Mutating a minibinder against a bacterial corrinoid adenosyltransferase

The surface that our minibinder covered on this bacterial corrinoid adenosyltransferase combined a loop bearing a phenylalanine with neighbouring helices that offered hydrophobic, polar and charged side chains. Every structure and outcome we will look at was predicted by computation, and none was measured in an experiment.

The target sequence was: MSIVTKTGDDGTTGLWSEERIPKDDIRVEAYGTLDELSSALGMARHLCFEDEVLYAIDHIQKLLVRVSGELASFGKPFDRPVTPQDEELMSGKIAVLAERIPLTGFVLPGMTQGSAALDLARTIARRAERRVVSLSRRDGVSHSDYLYMLARAEEAASGKIRFV

The starting binder, 86 residues long, was: GSPAVDFFIEEAEDFVADLEAMEDPDPDLIQFVRDLIDEVRESGQDDPYEAFEEFQEALEKNEAFLENPRVRIIANNTLSPFVRPV

A model of the two together, with the target as the first chain:
């Protein structure tokens, strides 16, 4: 049972233009997007062949469990938060990929089954970044940028990157 | 413009925001990209692929864009929907 006031009740106010939309609806959308991303990564794991890519997929799926835990904590302390070290590791991985796979132009994505699956996951990650603070771009680094380069790594292994 | 060009402009604005969020943002590059967005707005272009091709051509002549791999990754990731299928 709750005592309902017009506004300011239990931190539900001011989030959207319509006050009656509770924070749980925002969280439902965020959880759905995280679940969708993890599922797309699960599909990509079965279509990719490069060990670095497969390892990165597993790493990102494990990170998404921690992101979901942070979201469920409603700002209270969480034992396994996403940390600056997680972001630094990802930034380093992107830098190594960029050195190996120079993007000399714009790429038409999806030239292998694995890269197509990774590019789908990338687009879901972009949507998740808009909804989940723990996945927001920080210091020019985002998981969708990482997935972009992992897709290129799958293509580079077969010589299939298509520049336009 | 058309709704599709409006979507391109929204994604190009996101590209600007991503450049602004970089560890060492390049204000001259950022302003250059803003100017390109304004050109698309003022052009009356209705075809998002043509808008992108003009945008791409200008970016690929900009030295700061060419010199920074992170900028190119961000641009590729953000503007990927507008690469014309062949």

The binder's fifth helix lay against the target loop around F106 and the target helix carrying D145 and Y148, while its first helix faced a group of target arginines. A script chose the mutations, applying them each time to the best sequence so far, which I will call the working design. Mutations always refer to the binder.

1. With E23→K, R72→K and I74→T, the design scored far below the start. Binder R72 had hydrogen-bonded to the backbone of target L103, whereas E23 and I74 had only grazed the target. The mutant could not be placed reliably, so we could not trace the loss to any one mutation.

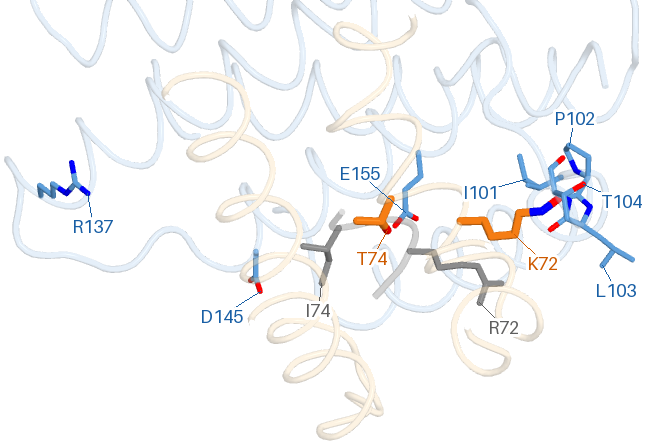
R72→K and I74→T near target L103 and D145, with old side chains in gray, new ones in orange and target residues in blue. Throughout, dashed lines are the polar contacts of just the one model drawn; some don't hold up in repeat predictions, and the text doesn't count them.

2. I74→R alone left predicted binding essentially unchanged. The arginine formed a salt bridge with target D145 and a hydrogen bond to the backbone of target G140, but also approached the positive charge of target R137. Attraction and repulsion may have cancelled, and the start remained the working design.

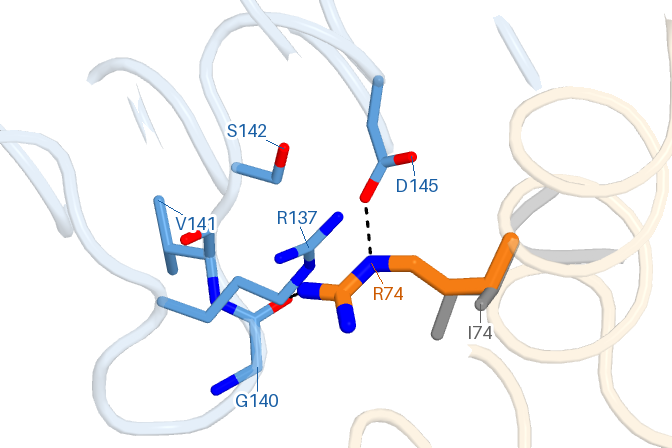
I74→R beside target R137, G140 and D145.

3. S80→Q made the modelled interaction weaker. Serine had merely brushed target P109 and R122; glutamine rested against both and hydrogen-bonded to the backbone of target V107. Meanwhile, binder N76 lost its bond to the backbone of target G105, suggesting that the longer side chain disturbed its neighbour.

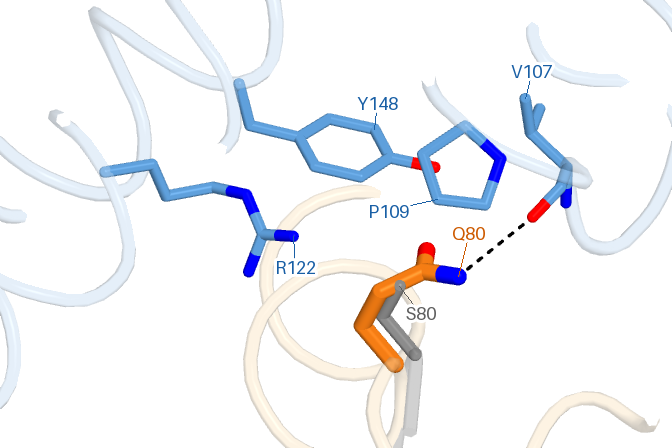
S80→Q with target V107, P109 and R122.

4. The combination I74→Q, A75→M and N76→I was far inferior by the score. Binder A75 had sat against target F106, and N76 had hydrogen-bonded to target Y148 and the backbone of target G105 and V107. An isoleucine side chain cannot make those bonds, a plausible cause, though the mutations came together and gave no trustworthy complex to inspect.

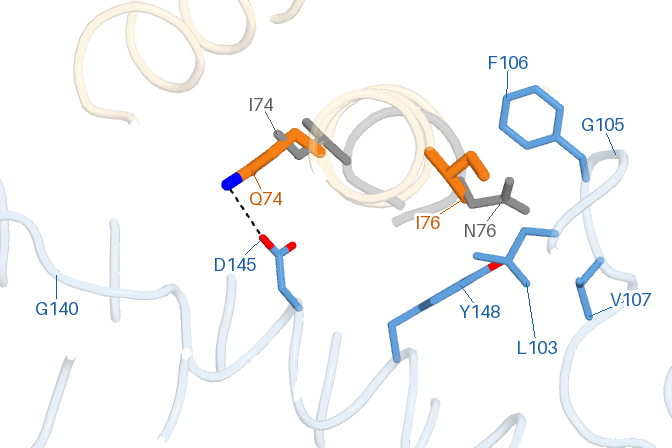
N76→I and I74→Q among target G105, F106, V107, D145 and Y148.

5. Predicted binding was weaker with E23→R, I73→L and S80→G. Binder R23 gained salt bridges to target E88 and D139, and L73 extended its packing to target L103 and Y148. However, binder F65 came away from target F106, and binder V83 from target L108. Glycine may have loosened the fifth helix, but its effect was not isolated.

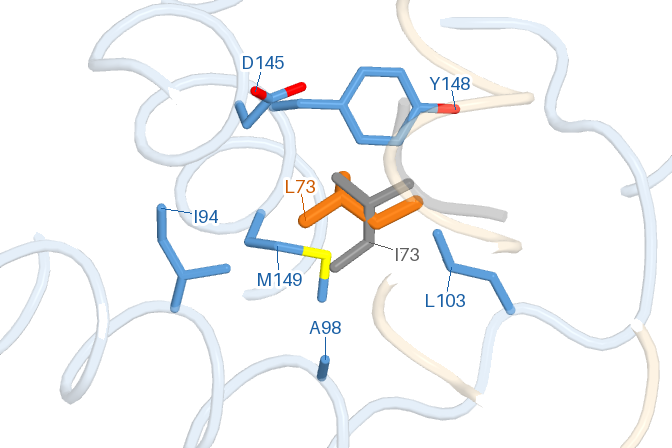
I73→L with target L103, D145, Y148 and M149.

6. The design carrying D18→S, L66→K and N76→Q scored about level with the working design, which stayed in place. Binder S18 replaced a salt bridge to target R137 with a hydrogen bond, and position 66 still made no lasting contact. Binder Q76 kept the bonds to target G105 and Y148 but lost that to V107. Retaining an amide probably preserved much of this arrangement.

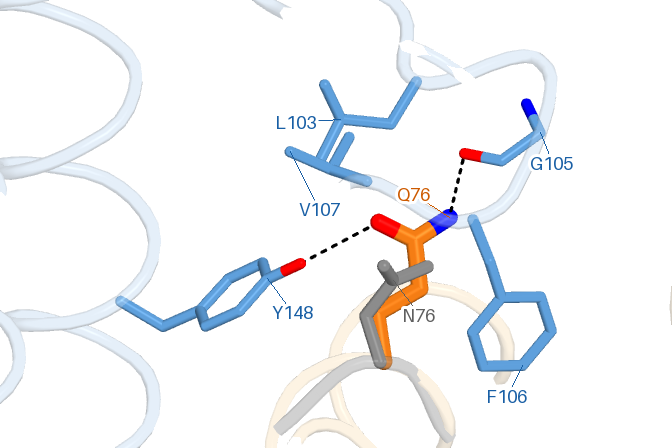
N76→Q alongside target G105, V107 and Y148.

7. With I74→R, S80→A and V86→Q, the modelled interaction got stronger, and this became the working design. Binder R74 paired with target D145, now without the close approach to target R137. Binder A80, like the serine before it, only skimmed the surface, and Q86 added a hydrogen bond to target R162. Since I74→R alone had been neutral, the gain apparently needed at least one of its companions.

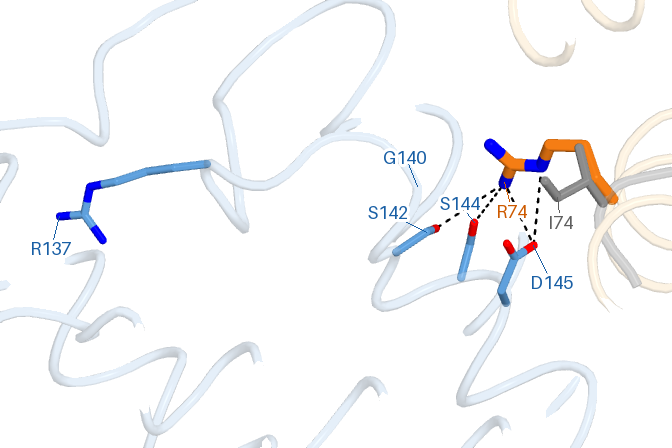
I74→R near target R137, S144 and D145.

8. R72→Q scored below this new working design. Glutamine still touched target L103 but lost the hydrogen bond to its backbone, and binder I73 lost contact with the same residue. New contacts from binder L59 and E60 to target F106 did not compensate. The long arginine probably helped secure this end of the target loop.

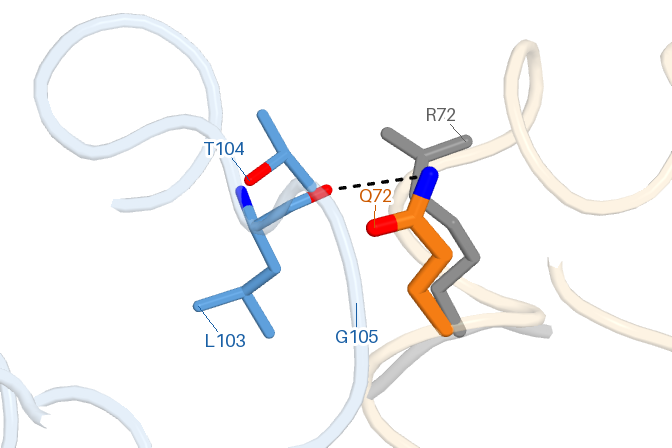
R72→Q next to target L103, T104 and G105.

9. Q56→L, E60→L and V83→I together made predicted binding much weaker. Binder L56 stayed on target F106 but gave up glutamine's hydrogen bond to the backbone of target V164. Binder L60 found no stable partner, and I83 kept valine's contacts. Bonds from binder R70 and N76 to the backbone of target S91 and G105, respectively, also disappeared, suggesting a wider shift that we could not assign to one mutation.

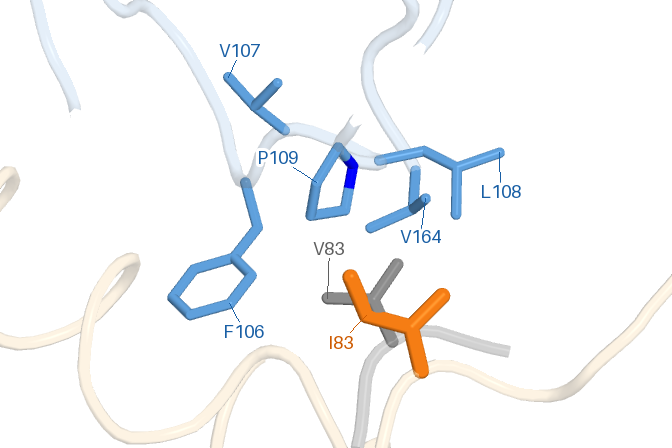
V83→I with target L108, P109 and V164.

10. The design with E11→Q, E23→I and V83→A was greatly inferior by the score. Neutralizing binder E11 removed its salt bridges to target R126 and R130, and the smaller A83 reached target V164 but no longer L108. Either loss could have mattered, and a new contact between binder I23 and target D139 did not rescue the design.

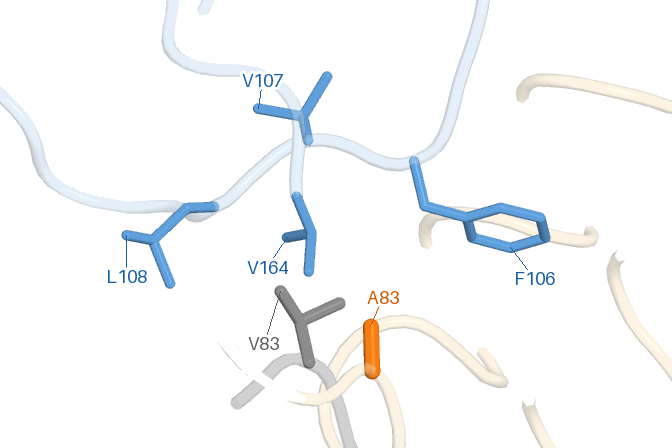
V83→A beside target L108 and V164.

11. After R70→S, the modelled interaction got weaker. In the working design, this arginine had hydrogen-bonded to target S91 and the backbone of target G140 while lying against target I94. Serine held none of these contacts, presumably because it was too short to reach.

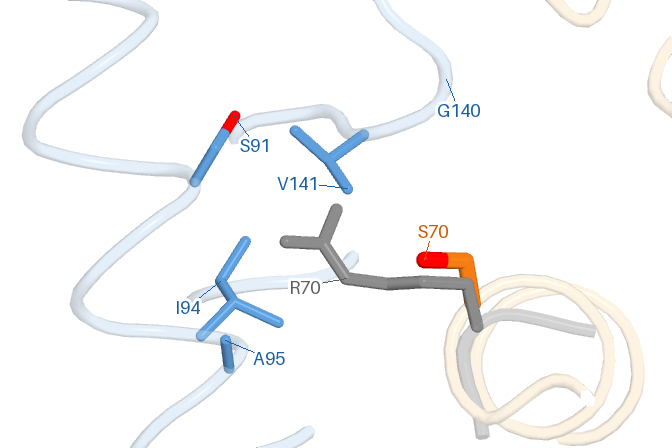
R70→S near target S91, I94 and G140.

12. R74→F scored far below the working design. The ring lay against target D145 without a salt bridge, and binder I73 and N76 both lost their packing on target L103. The original isoleucine had also lacked that bridge yet had matched arginine, so the likelier problem was a bulky aromatic ring beside a charged residue, unsettling the helix's fit.

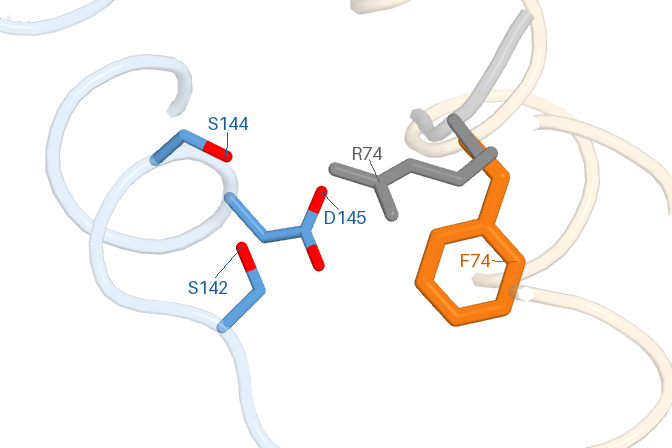
R74→F with target S142, S144 and D145.

13. For I73→K, N76→F and N77→Q, predicted binding was far weaker, and no dependable binding geometry emerged. Binder I73 had nestled against target L103 and M149, N76 had bonded to the target loop, and N77 to target R122, S144 and D145. Adding charge and bulk probably disrupted this close fit, although the individual effects remained unknown.

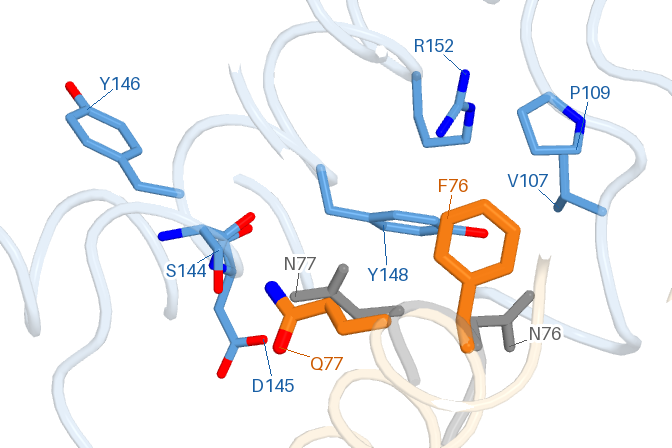
N77→Q and N76→F, overlaid on the earlier design's pose, near target V107, S144, D145 and Y148.

14. E60→L alone was superior by the score and was carried into the working design. Glutamate had hardly reached target G105 and F106, whereas leucine packed against both, plausibly a better match for the aromatic ring. Binder E23 also gained a salt bridge to target R138, while binder Q56 lost its bond to target V164. The drop in design 9 therefore probably arose from its other mutations or their combination with this one.

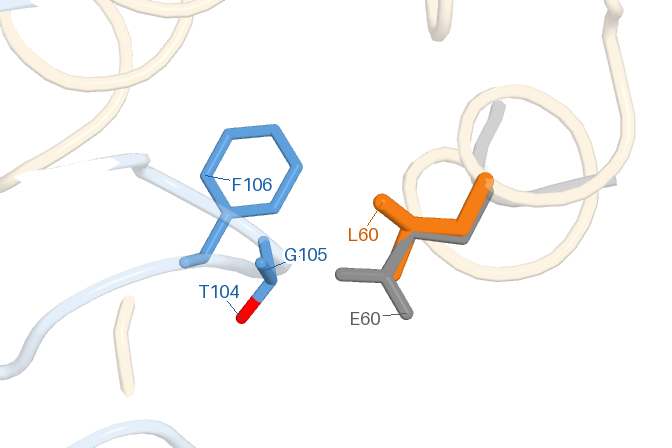
E60→L beside target T104, G105 and F106.

15. T78→Y made the modelled interaction much weaker. Threonine had lightly touched target R126 and R130; tyrosine leaned on the first and hydrogen-bonded to the second. Salt bridges from binder E11 and D14 to those arginines vanished, as did that from binder E23 to target R138. The large ring seemed to have gained its contacts at the expense of more useful charge pairs.

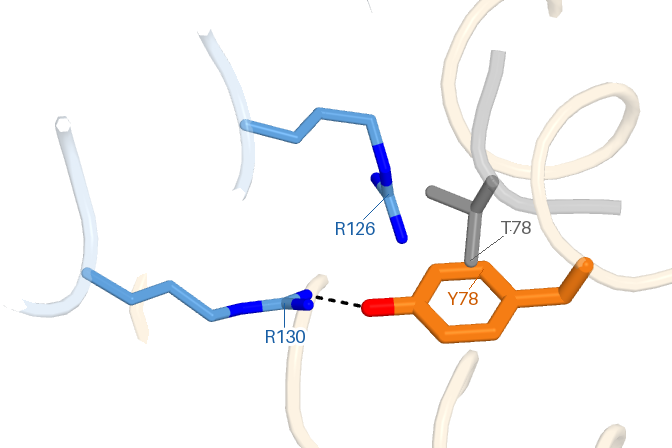
T78→Y with target R126 and R130.

The best overall was design 14, which carried E60→L, I74→R, S80→A and V86→Q. It scored far above the start, and its interface was predicted with confidence.

Its sequence was: GSPAVDFFIEEAEDFVADLEAMEDPDPDLIQFVRDLIDEVRESGQDDPYEAFEEFQEALLKNEAFLENPRVRIRANNTLAPFVRPQ

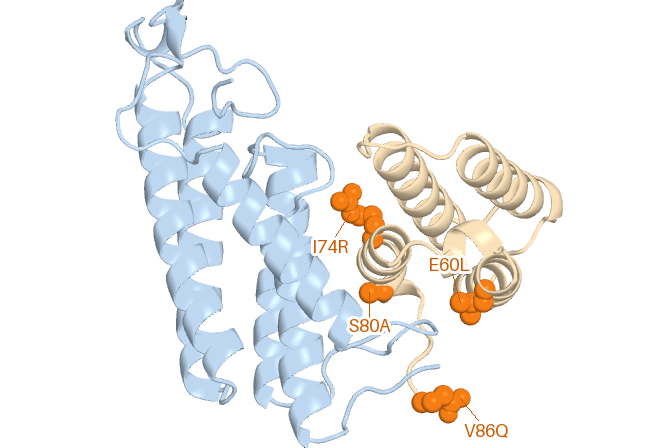
The whole final complex, with the target in pale blue, the binder in pale orange and side chains that differ from the start as orange spheres.

So what did this target want from a binder? The predictions favored a largely hydrophobic surround for target F106, built from binder F52, Q56, F65, A75 and L79 and improved by leucine at 60, with binder V83 covering target L108 nearby. At the centre, they favored hydrophobic packing at binder 73 and hydrogen-bonding amides at 76 and 77, though these positions were only ever mutated alongside others.

Around that core, the predictions favored long arginines at binder 70 and 72 to reach the target backbone. The best design also set binder R74 against target D145, kept a small alanine at 80, and presented acidic binder residues at 11, 14 and 18 to target R126 and R130. The predictions argued against aromatic rings at binder 74 or 78, glutamine at 80 and, less certainly, glycine at 80 or a hydrophobic residue at 76. An added contact often failed to help when established ones were lost with it.